# Minibinder mutations against a DUF6455 domain-containing protein

The target was a DUF6455 domain-containing protein from Stappiaceae.

Target sequence: MNWMNKMNERAHLMGQMLETIGAMDPDARGKCLEGELRTAASRCMCCSHTRQCAKWLQENAAGATAPFADCPNAALFKEWMQN

Starting binder sequence: SERARIREVIRLIRKVARELRRAIRRARRAKTEAEYKDIGLDLFVIMIKLWILMRRAERLRRGREPLIRAIRRNHRKANRALRRINRAIERLNN

Predicted starting complex, target first:
Amino acid sequence: MNWMNKMNERAHLMGQMLETIGAMDPDARGKCLEGELRTAASRCMCCSHTRQCAKWLQENAAGATAPFADCPNAALFKEWMQN
Amino acid sequence: SERARIREVIRLIRKVARELRRAIRRARRAKTEAEYKDIGLDLFVIMIKLWILMRRAERLRRGREPLIRAIRRNHRKANRALRRINRAIERLNN
Repeated sequence: MNWMNKMNERAHLMGQMLETIGAMDPDARGKCLEGELRTAASRCMCCSHTRQCAKWLQENAAGATAPFADCPNAALFKEWMQN
Repeated sequence: SERARIREVIRLIRKVARELRRAIRRARRAKTEAEYKDIGLDLFVIMIKLWILMRRAERLRRGREPLIRAIRRNHRKANRALRRINRAIERLNN
């Protein structure tokens, strides 16, 4: 898979993850900061669990209360999850 | 108010569009694979911001169609920039 396809796939997975766990509200913490997103993107590009991530997202399409456990951004995404 | 929500989405679209234009300018000047990949991370962030903005626009009660179109335009532009960077990286590696 070339670099562009890898980038597009992982951006889609991250978007789906954020939607699935309800962390899409930019007012959550008010602090989805440029640096935090860039750090999350870097971790996702280096992730070795993308097949498992995609499967988990399919299984949890109705929503989840925590991110995929092996996601390198799990702790960060938990911080972004707010009502 | 709904008007305030619409104005905020417009403001954020404009902000992301500026970020995208800056990334495109950087890509035109870049010479190394490391520079291209660095810009690629900025494009990743831009695409996530556009995903978030799409969901906010879709939840608006009115006025959402022009905003959705603007977000889609910027997403296509970001993807074109990503393709251009990918070709540049391939040329450096061949």

All structures and binding outcomes described here were predicted by a model rather than measured.

## 1. D42S/F44V

Predicted affinity fell with D42S/F44V, and the starting design was kept. The binder's F44 had lain against target M7, R10, A11, M14, A41, C44 and M45, whereas valine reached only M7 and A11. Serine at binder position 42 replaced a salt bridge to target R38 with a hydrogen bond. Either the reduced nonpolar coverage or the lost charge pair could explain the drop.

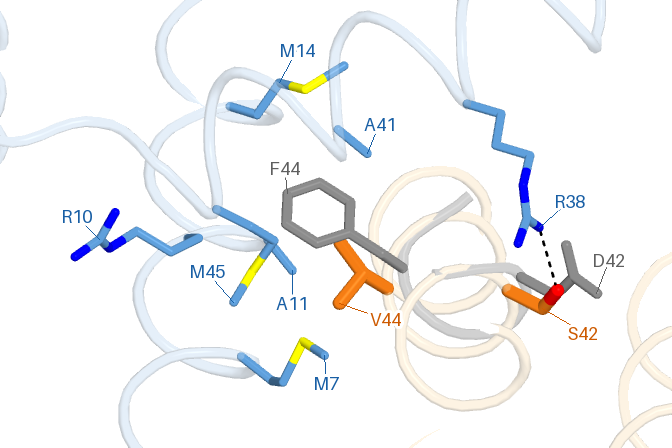
F44V and D42S near target M7, A11, R38 and M45, with old side chains gray, new ones orange and target residues blue. Throughout, dashed lines are the polar contacts of just the one model drawn; the text follows the consensus of the predictions, so the two can differ.

## 2. Y36L/M47L

Y36L/M47L left predicted affinity about the same and was not adopted. Binder position 36 gave up a marginal contact with target W3, and position 47 shifted from target A11 to M7 and N8. Nearby, binder I48 gained target A41, while F44 and W51 each lost some contact. These rearrangements may have roughly cancelled.

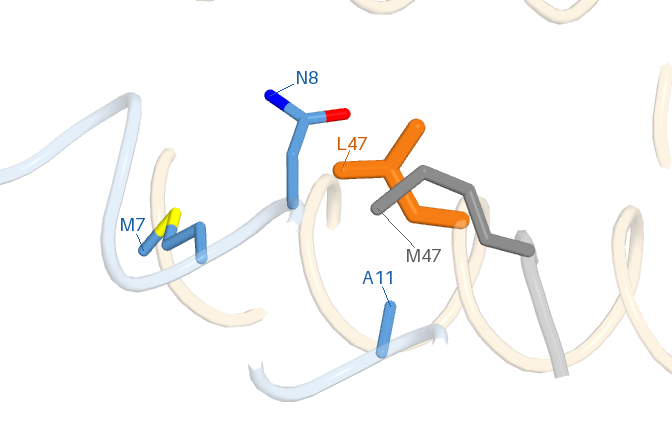
M47L beside target M7, N8 and A11.

## 3. L41R/E90D

The modelled interaction became much weaker with L41R/E90D, so both were discarded. Binder L41 had rested against target R38, A41 and S42. Arginine lost that packing and brought a positive charge close to target R38, whose backbone hydrogen bond with binder D38 also disappeared. Binder position 90 had no stable target contact in either form, making L41R the likelier cause, though it was not tested alone.

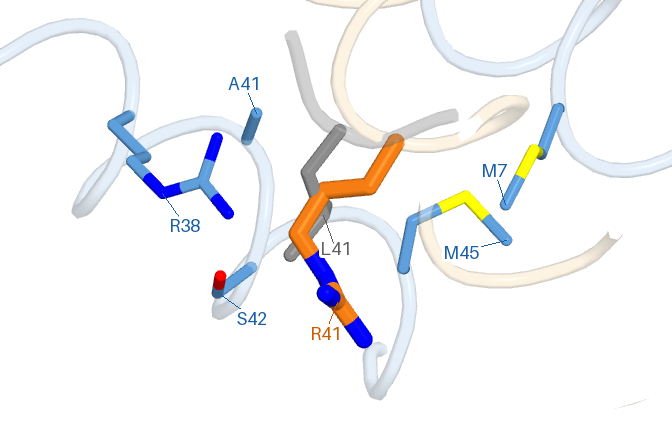
L41R with target R38, A41 and S42.

## 4. V45K/I48D

V45K/I48D ranked far lower than the starting design and was dropped. The binder's new K45 formed a salt bridge with target E34 and kept L37, but no longer touched R38. Binder D48 lost target A11, stayed against M14 and hydrogen-bonded to the G15 backbone. The new polar bonds probably could not repay the cost of stripping water from charged groups in a largely nonpolar patch.

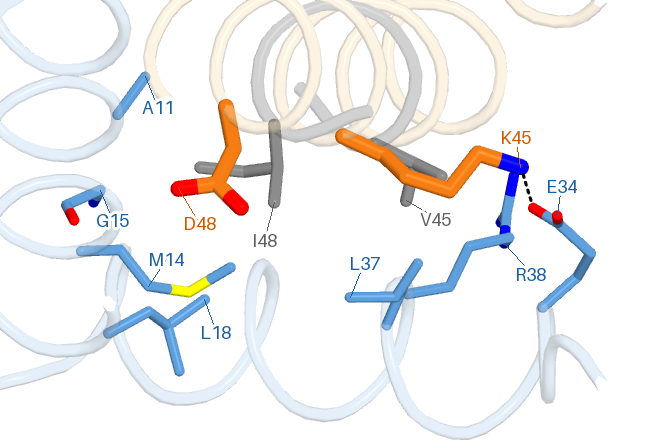
I48D and V45K among target A11, M14, G15, E34, L37 and R38.

## 5. V45W/E90Y

Predicted affinity fell sharply with V45W/E90Y, and neither mutation was kept. Binder V45 had touched target L37 and R38; tryptophan reached M14, L18, M24, L37 and W80. However, the salt bridge from binder K49 to target E34 broke, and binder L41 lost target S42. With binder position 90 still off the interface, the bulky ring plausibly disturbed its neighbours despite making more contact itself.

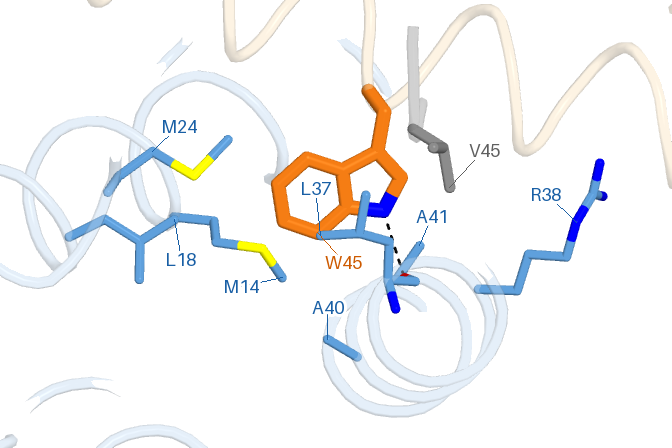
V45W surrounded by target M14, L18, M24, L37 and R38.

## 6. F44I/R55I

F44I/R55I was computed to be unfavorable, leaving the starting design in place. Like valine earlier, isoleucine at binder position 44 reached only target M7 and A11. Binder I55 still lay against target E19 and M24 but could not form arginine's salt bridge to that glutamate. Binder K49 also lost its pairing with target E34, so both packing and electrostatics may have suffered.

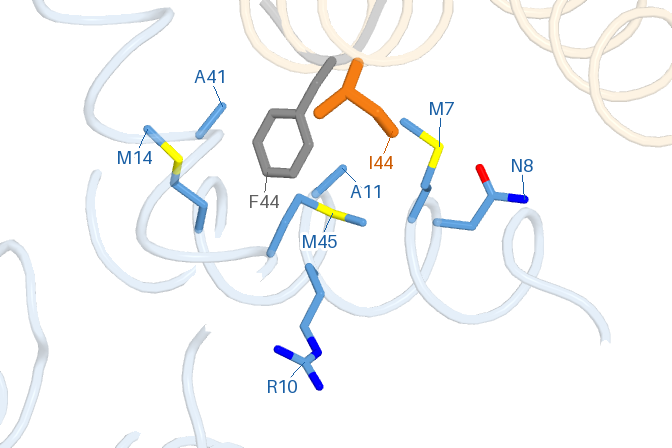
F44I facing target M7, R10, A11, M14, A41 and M45.

## 7. M47G/N86V

The M47G/N86V design ranked lower and was set aside. Glycine removed the contact between binder position 47 and target A11, and it also tends to destabilize helices. Valine at binder position 86 stayed against target W3 and M4, but its side chain could not replace asparagine's hydrogen bond to the M4 backbone. Either loss could have contributed.

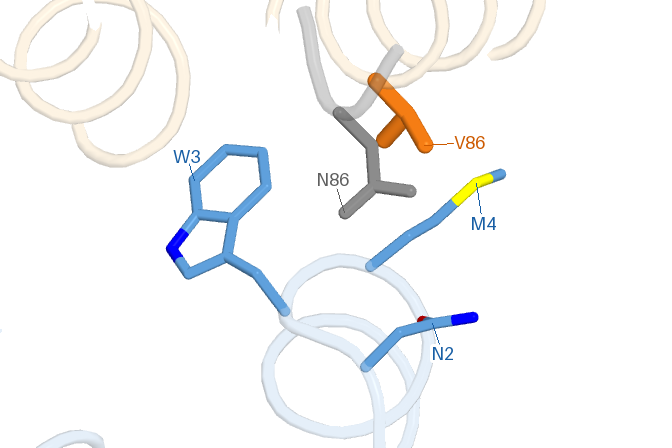
N86V next to target N2, W3 and M4.

## 8. Y36F/W51F

Predicted affinity rose with Y36F/W51F, which became the best design so far. Binder F51 retained target G15 and M24 while giving up tryptophan's contacts with H12 and Q16 and its hydrogen bond to the G15 backbone. Binder position 36 only grazed target W3, as before. The contacts did not explain the gain, although a smaller ring might sit more easily over the target's glycine.

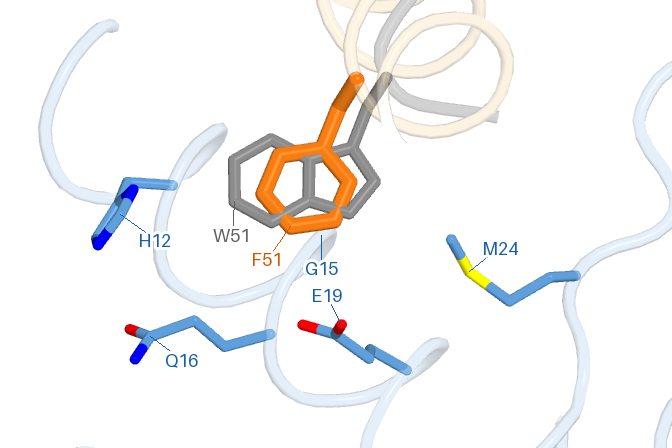
W51F alongside target H12, G15, Q16 and M24.

## 9. I52L/I89Y

Adding I52L/I89Y weakened the modelled interaction, and the pair was not retained. Leucine at binder position 52 touched target M24 just as isoleucine had. Tyrosine at binder position 89 lost contact with target W3, and binder N86 lost its hydrogen bond to the target M4 backbone. This suggested that the cost arose around the binder's third helix.

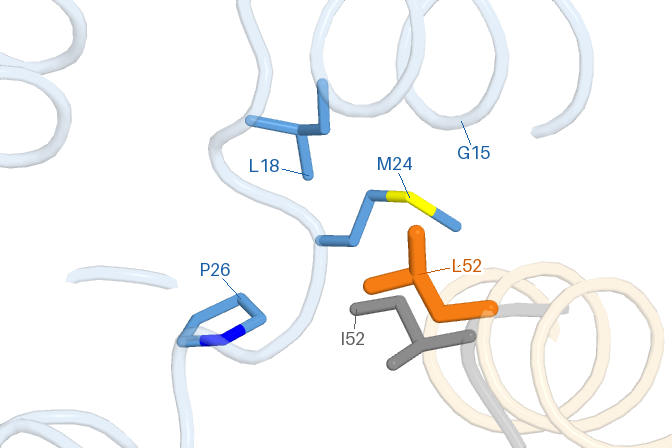
I52L near target G15, L18, M24 and P26.

## 10. I52K/N86Q

I52K/N86Q was computed to be favorable and was carried forward with Y36F/W51F. Binder K52 still lay against target M24, presumably through its hydrocarbon stem. Binder Q86 preserved the hydrogen bonds to the target W3 and M4 backbone, while its packing moved from W3 and M4 to N2 and W3. Glutamine's longer reach may have helped, but the mutations were not separated, and binder K37 and K49 lost some packing.

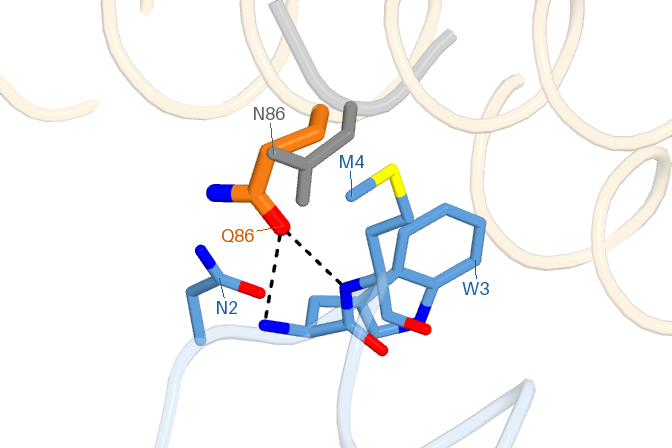
N86Q with target N2, W3 and M4.

## 11. F44W/K52D

Predicted affinity was far lower for F44W/K52D, so design 10 remained the best so far. Binder W44 touched the same target residues as phenylalanine, although its larger ring may have strained the fit. Binder D52 kept target M24 but placed a negative charge near target D25, and binder N79 lost a hydrogen bond to target N8. Repulsion, crowding or both could have been responsible.

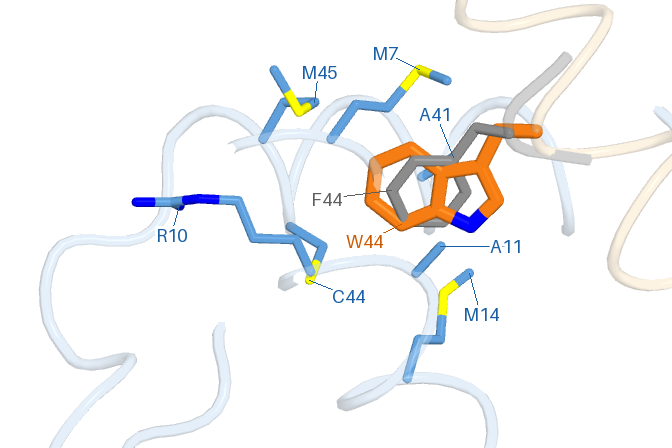
F44W among target M7, R10, A11, M14, A41, C44 and M45.

## 12. M47L/N79Q

With M47L/N79Q the modelled interaction grew stronger, and both mutations joined the best design so far. Binder L47 kept target A11 but not M7, Q79 maintained the hydrogen bond to target N8, and binder K37 regained target W3. M47L had also appeared in the neutral design 2, so the gain may have depended on N79Q or on the changed background. These small contact shifts did not settle the matter.

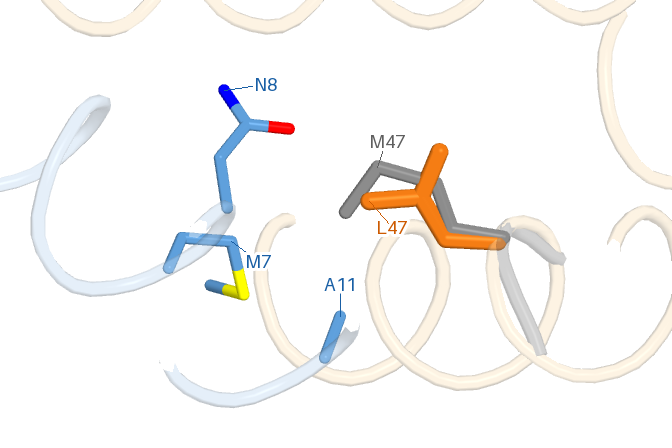
M47L shown with target M7, N8 and A11.

## 13. L47K/F51R

L47K/F51R ranked about level with design 12 and was not taken up. Binder K47 exchanged packing against target A11 for a hydrogen bond to N8. Binder R51 kept target G15 and M24, and added contact with Q16, a hydrogen bond to H12 and a salt bridge to target E19. This region appeared to tolerate long, positively charged side chains, perhaps because the new bonds just offset the loss of hydration.

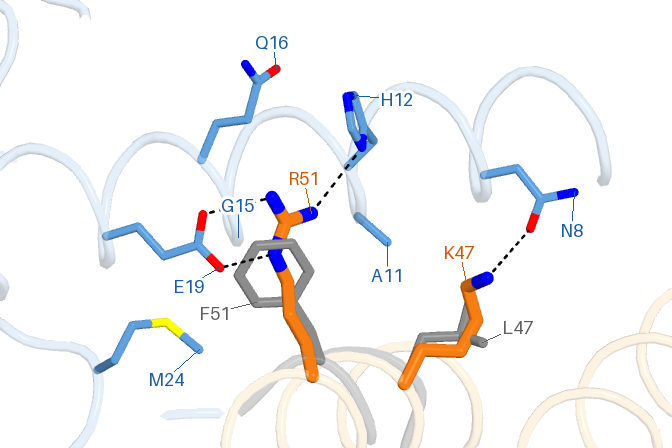
F51R and L47K near target N8, A11, H12, G15, E19 and M24.

## 14. V45A/L82M

Predicted affinity hardly moved with V45A/L82M, and the best design so far stood. Alanine at binder position 45 kept target L37 and lost R38, which gained packing from binder D42 instead. Binder M82 covered target W3, M4 and M7, as leucine had. A smaller residue at 45 and a flexible nonpolar one at 82 thus seemed acceptable, at least together.

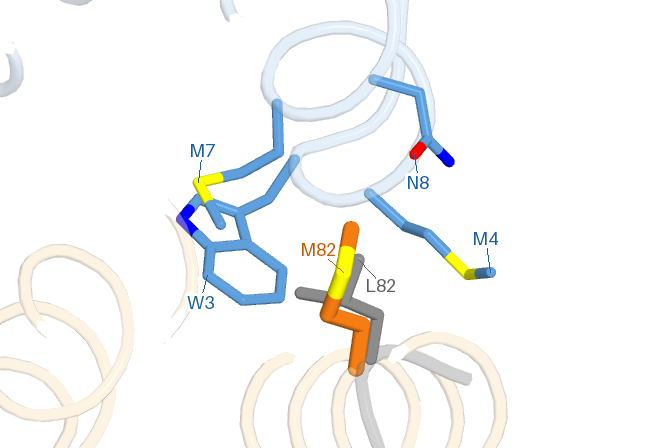
L82M against target W3, M4, M7 and N8.

## 15. V45Y/Q86H

V45Y/Q86H was computed to be strongly unfavorable and was rejected. Binder Y45 touched only target L37, and the salt bridge from binder K49 to target E34 vanished, as it had in the V45W design. Binder H86 stayed against target N2, W3 and M4 but lost glutamine's hydrogen bonds to their backbone at W3 and M4. Crowding at 45 and the missing bonds at 86 were both plausible causes.

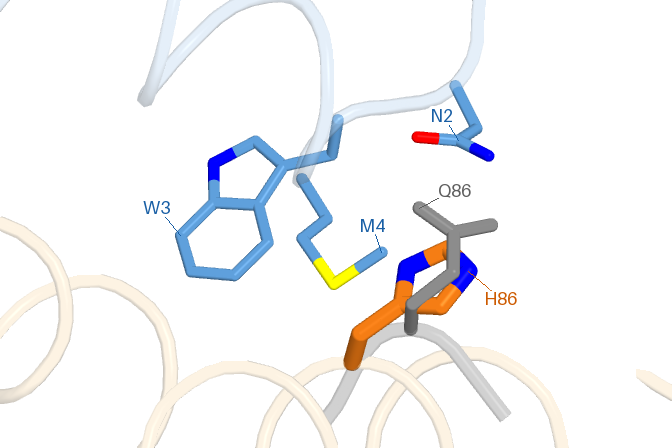
Q86H beside target N2, W3 and M4.

## 16. L41I/R59F

The modelled interaction was essentially unchanged by L41I/R59F, which was not carried forward. Binder I41 held on to target R38 but lost A41 and S42, and binder position 59 made no lasting target contact before or after. Compared with the L41R design, this suggested that staying nonpolar at 41 mattered more than leucine's exact shape.

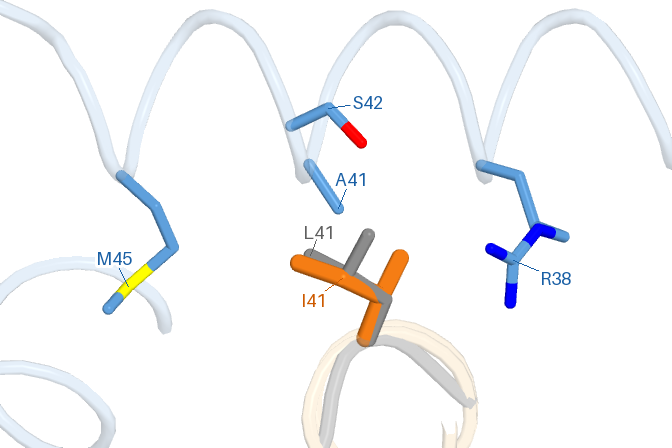
L41I facing target R38, A41, S42 and M45.

## 17. K52I/L82W

K52I/L82W brought a large fall in predicted affinity and was discarded. Restoring isoleucine at binder position 52 removed the hydrogen bond that lysine made to the target M24 backbone in design 12. Binder W82 lost target W3, binder Q86 lost its bond to the W3 backbone, and binder R83 came away from target M4. Since earlier leading designs had carried I52, the bulk of W82 was the likelier main cause.

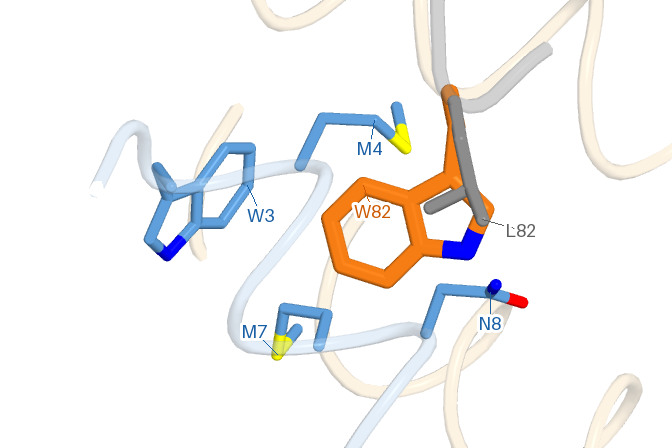
L82W next to target W3, M4, M7 and N8.

## 18. F51Y/R59Q

F51Y/R59Q ranked about the same as the best design so far and did not replace it. Binder Y51 kept target G15 and M24 and added packing and a hydrogen bond with target E19, while binder position 59 remained off the interface. As in design 13, an extra polar bond there brought no evident benefit, possibly because water competed for it.

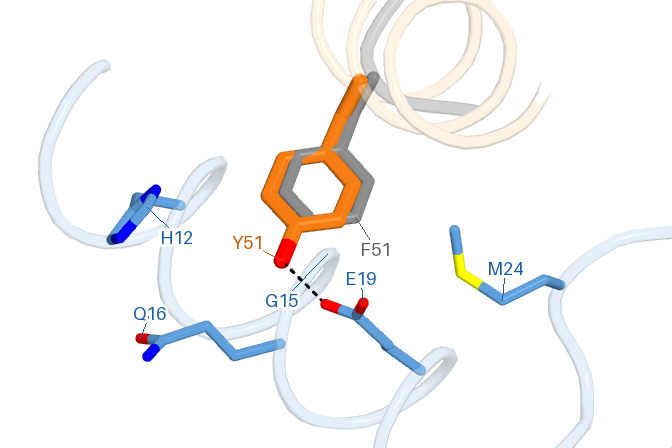
F51Y with target G15, E19 and M24.

## The final design and what the predictions favor

Design 12 was the best overall. It carried Y36F/M47L/W51F/I52K/N79Q/N86Q and ranked far higher than the start, with a confidently predicted interface.

Final binder sequence: SERARIREVIRLIRKVARELRRAIRRARRAKTEAEFKDIGLDLFVILIKLFKLMRRAERLRRGREPLIRAIRRNHRKAQRALRRIQRAIERLNN

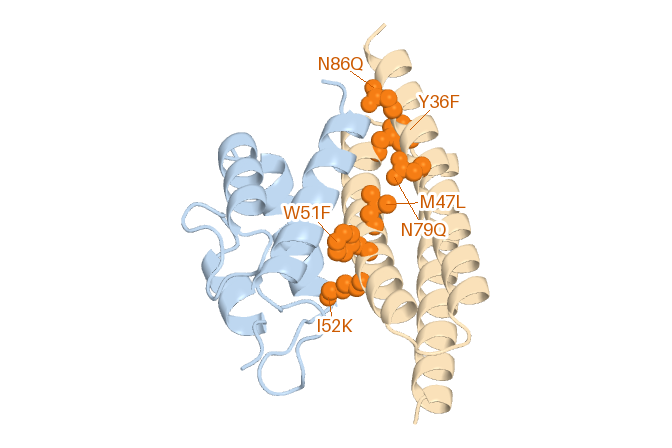
The whole final complex, with the target pale blue, the binder pale orange and side chains that differ from the start as orange spheres.

Because mutations came in pairs, preferences at single positions are inferences. The predictions favor a nonpolar strip on the binder's second helix, centred on phenylalanine at 44, which spanned the target surface around M7, A11, M14, A41 and M45. Around it, they favor leucine or isoleucine at 41, a small valine or alanine at 45, and isoleucine at 48. Complementary charges bordered this strip, with binder D38 and D42 meeting target R38, binder K49 meeting target E34, and binder R55 meeting target E19. Binder positions 47 and 51 were more permissive: leucine and phenylalanine suited them, and added polar bonds gave no clear gain. Lysine suited 52, beside target M24.

On the binder's third helix, the predictions favor a close fit around target W3 and M4, with leucine or methionine at 82, isoleucine at 89, and glutamine at 86 bonding to the target backbone. Glutamine at 79 supplied a hydrogen bond to target N8.

They disfavor a branched aliphatic residue at binder position 44, and possibly tryptophan there, as well as aromatic bulk at 45, 82 or 89, charges at 45 and 48, and side chains at 86 that give up the backbone bonds. They also argue against positive charge at 41, beside target R38, and negative charge at 52, beside target D25.